User: A tryptophan lies at the heart of the site this nanobody covers on the Streptococcus EXLDI protein.

The target sequence is: MTYEEIKLRLLEDGIRSYKIFQGIKIYSHTVKTEDEQKQISKRVYLTKKQHYVYYERTDPNWYYWNKDRENANFDPSDINENTLFEVANDLESLTKYLGKDIIHRLAEKVKHGEVTEYLDI

The starting nanobody is: QVQLVESGGGLVQAGGSLRLSCAASGSIFTIPYQGWYRQAPGKQRELVAAIMGGGGTNYADSVKGRFTISRDNAKNTVYLQMNSLKPGDTAVYYCNLWGQEGDDYDQYWGQGTQVTVSS

How do they meet?

Advisor: Target W62 touches all three binder CDR loops. CDR1 and CDR2 hydrogen-bond to target N66, while acidic CDR3 residues face a basic patch. Numbering is sequential along each chain. All structures and outcomes here are computed predictions, not measurements.

User: With that as the reference, what do binder replacements D103→E and Y105→P do?

Advisor: The modelled interface is about unchanged, so neither is kept. In CDR3, the longer glutamate bridges to target R43 as well as K25, but proline loses tyrosine's contact with target W62. These effects may cancel.

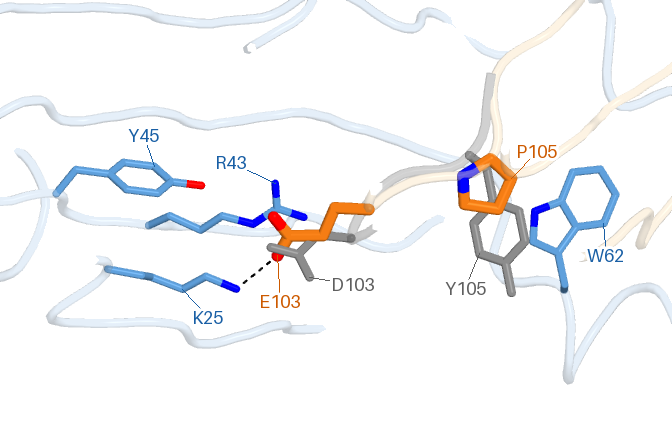
D103→E and Y105→P near target K25, R43 and W62, with old side chains gray, new ones orange and target residues blue. Here and below, any dashes link polar atoms that lie close in one sampled model; the text follows the consensus of the predictions, so the two can differ.

User: What about M52→F and G54→N in CDR2?

Advisor: The modelled interface improves, and this mutant becomes the reference. Phenylalanine keeps methionine's contacts with target W62, W65 and F74, plausibly suiting that aromatic cluster better. It leaves target N66, where asparagine adds packing and a hydrogen bond. Either replacement could be responsible.

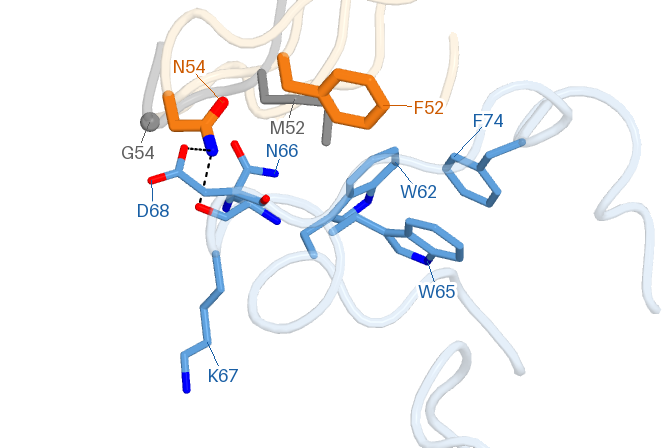
M52→F and G54→N beside target W62, W65, N66 and F74.

User: And N54→Y with Y105→F?

Advisor: The modelled interface holds level, and the reference stays. Tyrosine spreads onto target K67 and D68, trading one hydrogen bond for another. Phenylalanine preserves the contacts with target R57 and W62, suggesting the old hydroxyl matters little.

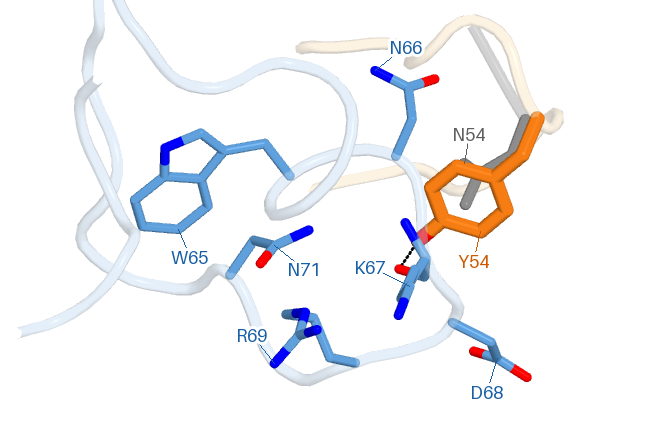
N54→Y beside target N66, K67 and D68.

User: How do N58→L and Y105→T fare?

Advisor: The modelled interface deteriorates. Leucine cannot reproduce asparagine's hydrogen bonds to the target backbone at N71 and A72, and threonine loses target W62. Backbone bonds to target N66 also disappear.

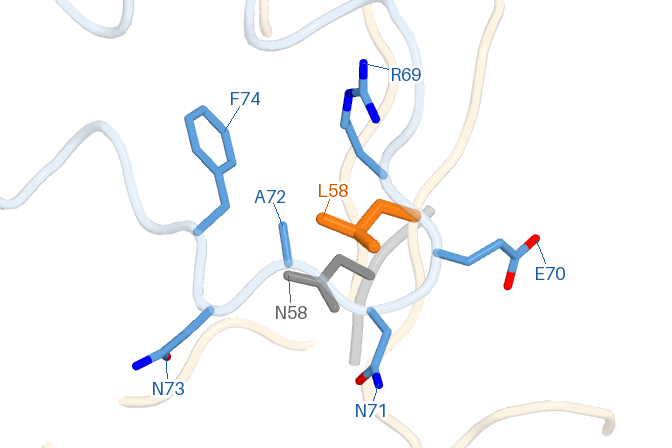
N58→L near target N71, A72 and F74.

User: What happens with P32→K in CDR1 and Q107→G in CDR3?

Advisor: This mutant's modelled interface deteriorates. Lysine still touches target W62 but lacks proline's backbone bond to N66, while glycine loses glutamine's backbone bond to target R16. Looser loops may be the cause.

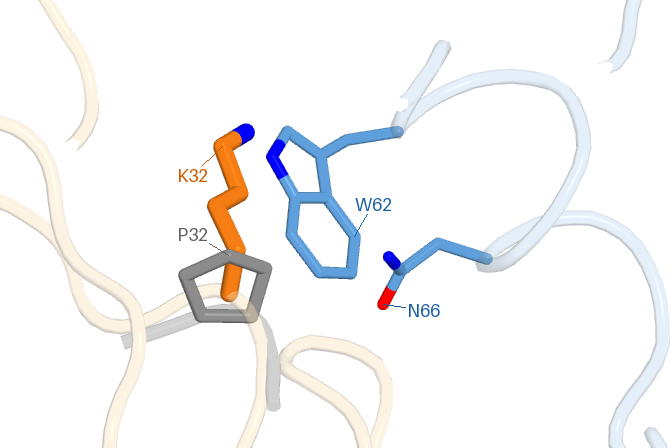
P32→K beside target W62 and N66.

User: And W98→I with Y105→I, both in CDR3?

Advisor: The modelled interface deteriorates sharply. Both original rings rest against target W62, with the tryptophan also meeting P60 and P76. The mutant cannot be placed reliably, so lost aromatic packing is only a possible explanation.

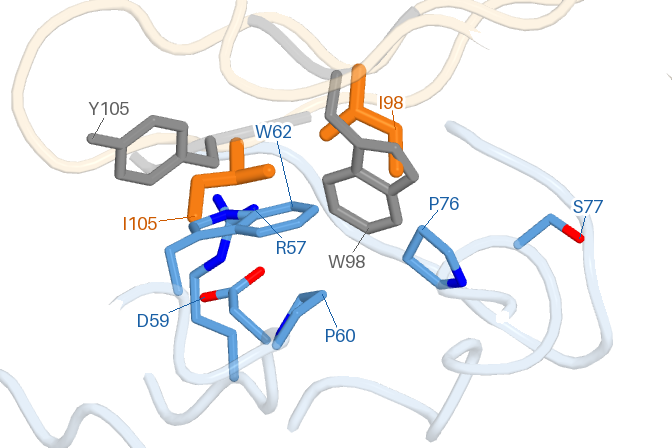
W98→I and Y105→I near target P60, W62 and P76.

User: What follows from Y33→H and G53→P?

Advisor: The pair makes the modelled interface deteriorate. Histidine retains the CDR1 contacts with target W62 and P76, but proline, lacking an amide hydrogen, loses glycine's backbone bond to target N66. Binder F52 also leaves target W65 and F74, suggesting a disturbed CDR2.

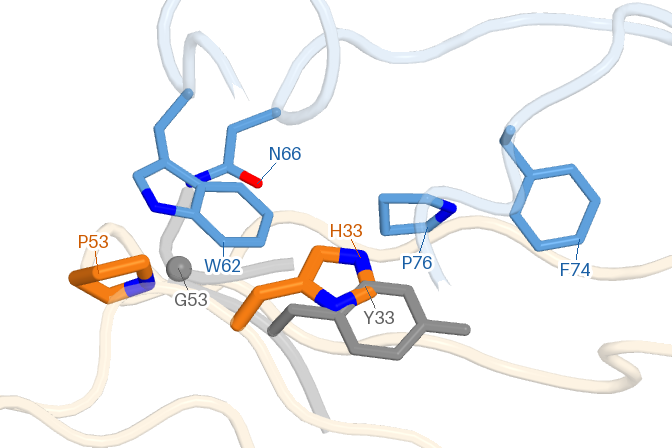
Y33→H and G53→P near target W62, N66 and P76.

User: What about Y105→P with Q107→E?

Advisor: Here the modelled interface improves, and both join the reference. Glutamate keeps the backbone bond to target R16 and adds a salt bridge. Proline holds target R57 and W62 and also touches D59. Its earlier pairing is neutral, so the new charge may help, though no mutant isolates it.

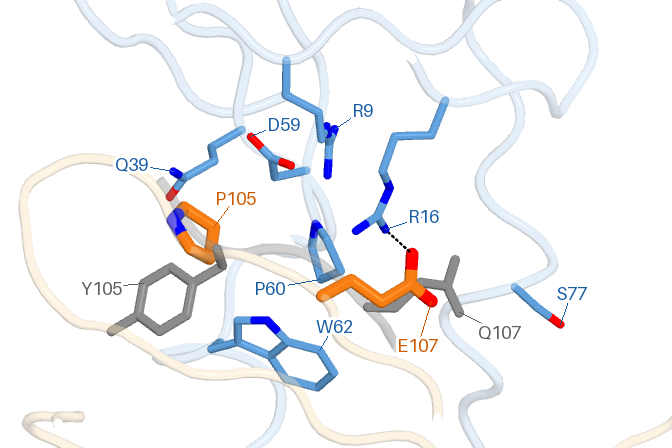
Y105→P and Q107→E near target R16, D59 and W62.

User: And Y33→M with N58→H?

Advisor: The modelled interface deteriorates greatly. Methionine loses target P76, and histidine loses target A72. The nanobody shifts, and its framework residue Y37 separates from target D75.

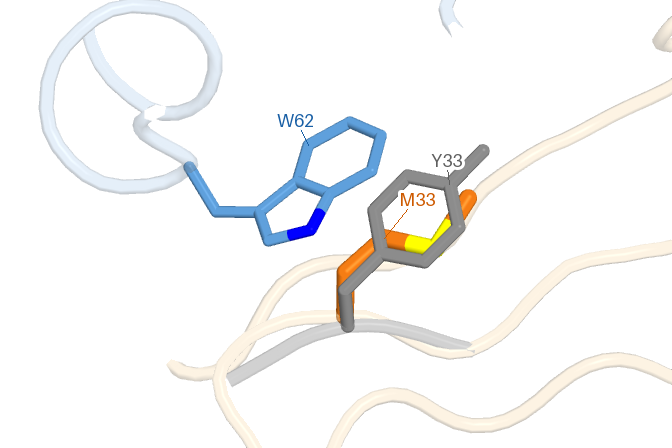
Y33→M beside target W62, with the old binder laid onto the new pose.

User: How about N58→D and E107→N?

Advisor: With these, the modelled interface deteriorates. Aspartate stays against target A72 and bonds to the N73 backbone. Asparagine turns the salt bridge with target R16 into a neutral hydrogen bond, which may account for the cost.

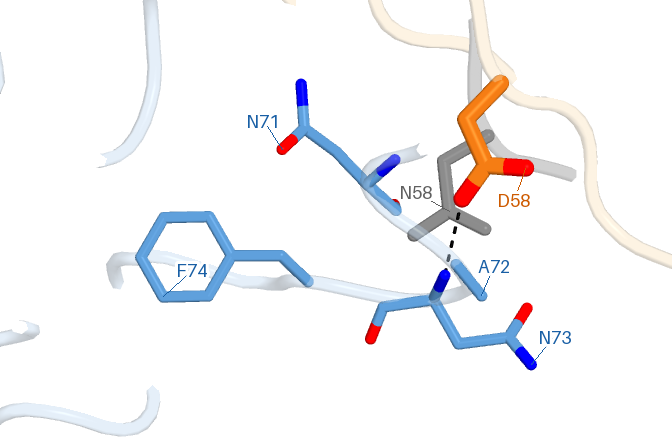
N58→D near target A72 and N73.

User: What do P32→F and N54→D give?

Advisor: A large deterioration of the modelled interface. Phenylalanine keeps target W62 but loses the backbone bond to N66. Aspartate gains a salt bridge with target R69, apparently poor compensation for asparagine's hydrogen bonds and packing at N66 and R69.

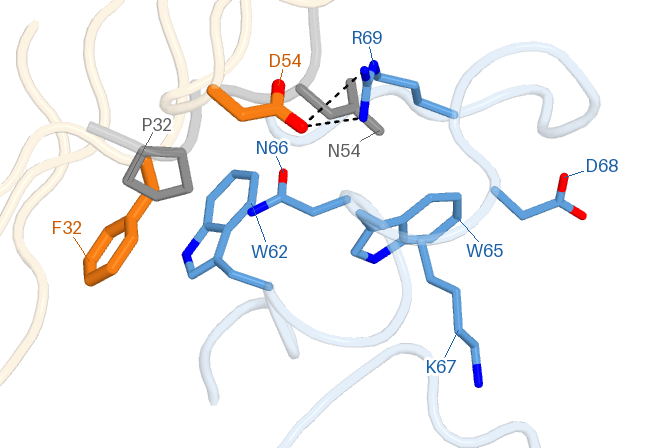
P32→F and N54→D near target W62, N66 and R69.

User: And F52→V with G53→A?

Advisor: The modelled interface deteriorates markedly. Valine retains only target A72, seemingly too short to reach W62, W65 and F74. Alanine preserves the backbone bond to target N66, so the missing ring is the likelier cause.

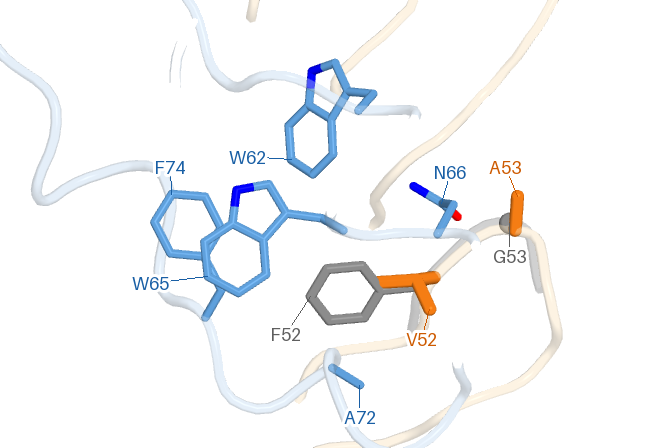
F52→V and G53→A near target W62, W65, N66 and F74.

User: What about G53→L and G56→Y?

Advisor: The modelled interface deteriorates. Leucine keeps the bond to target N66, and tyrosine adds contacts with target D68 and R69. However, binder F52 loses target A72 and binder N54 loses its bond to target R69, perhaps because the added bulk displaces CDR2.

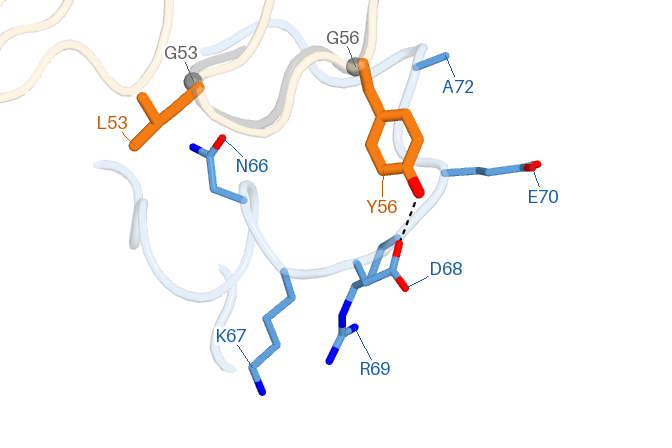
G53→L and G56→Y near target N66, D68 and R69.

User: How do P32→Y and D103→E fare?

Advisor: Together they improve the modelled interface and enter the reference. Where aspartate only grazes target K25 and R43, glutamate forms salt bridges with both, probably through its extra reach. Tyrosine keeps proline's contacts with target W62 and N66, and may also contribute.

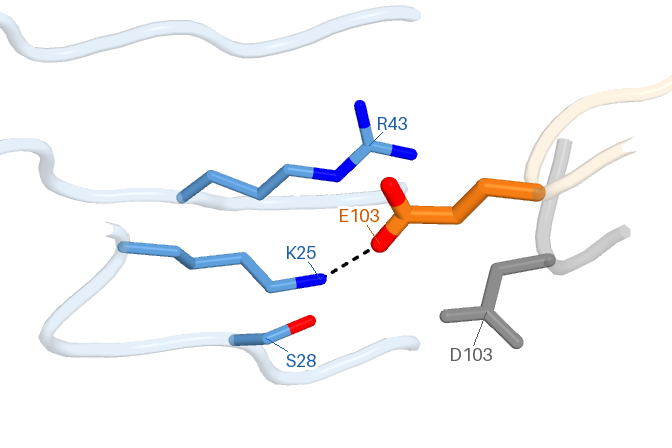
D103→E beside target K25 and R43.

User: And Y33→E with G55→H?

Advisor: The modelled interface deteriorates severely. No dependable placement emerges, so the new contacts are unknown. A charge may suit target W62 and P76 less than tyrosine's ring, and histidine may crowd a spot where glycine merely brushes target R69.

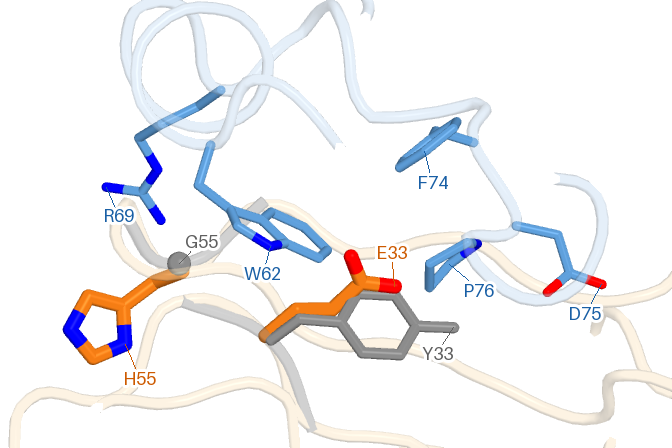
Y33→E and G55→H near target W62, R69 and P76, with the mutant laid onto the reference pose.

User: What happens with F52→S and E107→Q?

Advisor: This mutant's modelled interface deteriorates steeply. Small, polar serine abandons target W62, W65, A72 and F74, while glutamine exchanges the salt bridge with target R16 for a backbone bond. CDR2 also loses backbone bonds to target N66.

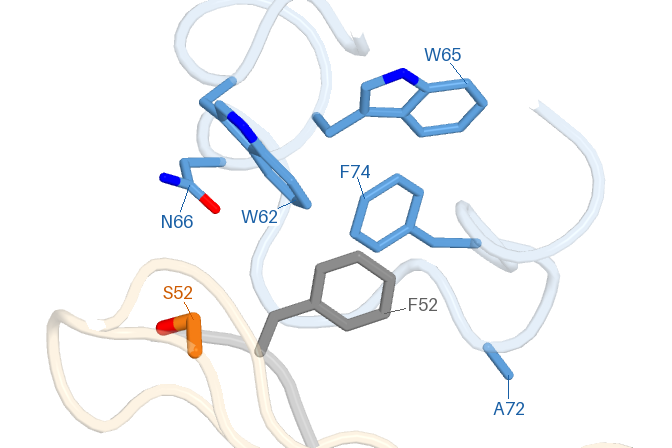
F52→S near target W62, W65 and F74.

User: And Y33→M with N58→Y?

Advisor: The modelled interface deteriorates. Methionine trades target P76 for F74 and I79, and tyrosine leaves target A72 for F74 and P76. Binder Y37 and L47 lose target D75, which may outweigh the new hydrophobic contacts.

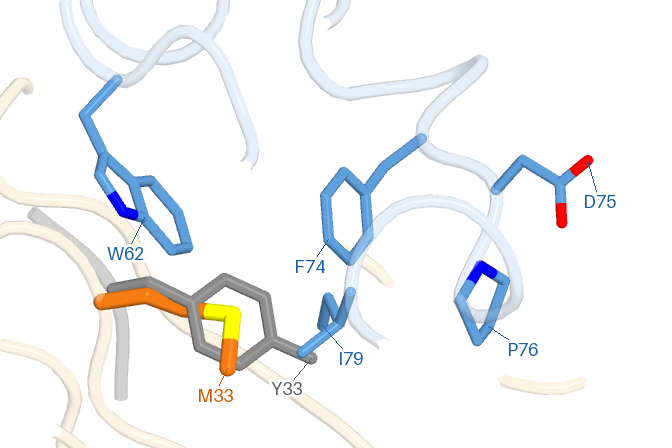
Y33→M near target W62, F74, P76 and I79.

User: Which design comes out best?

Advisor: The reference carrying P32→Y, M52→F, G54→N, D103→E, Y105→P and Q107→E. Its modelled interface is confidently predicted and greatly improved over the start.

Its sequence is: QVQLVESGGGLVQAGGSLRLSCAASGSIFTIYYQGWYRQAPGKQRELVAAIFGNGGTNYADSVKGRFTISRDNAKNTVYLQMNSLKPGDTAVYYCNLWGQEGEDPDEYWGQGTQVTVSS

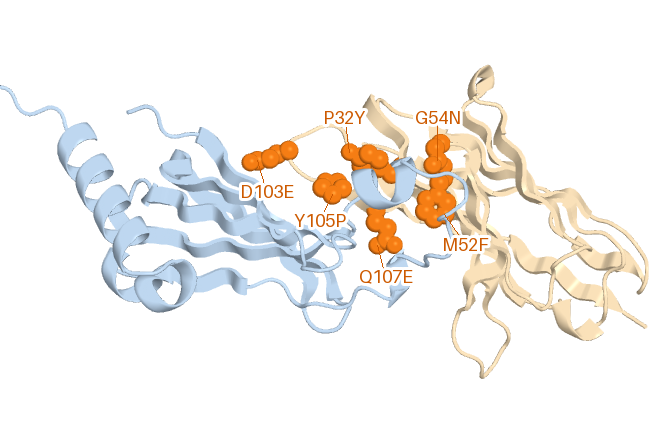
The final complex, with the target pale blue, the binder pale orange and the changed side chains as orange spheres.

User: What does this target want from a binder?

Advisor: The predictions favor aromatic side chains around target W62: binder Y33, F52 and W98, with Y32 alongside. They favor hydrogen bonds to target N66 from binder Y32, G53 and N54, asparagine at binder 58 against target A72, and framework Y37 and L47 against target D75.

In CDR3, they favor acids at 103, 104, 106 and 107 facing target K25, R43, R57, R9 and R16, with glutamate at 103 and 107. Proline fits at binder 105, keeping the backbone bond to target R57.

Since the replacements come in pairs, individual preferences remain inferences. The predictions argue against shrinking binder 52, removing the rings at 33 or 98, enlarging the CDR2 glycines or neutralizing 107, and against new contacts that cost the hold on target N66 or D75.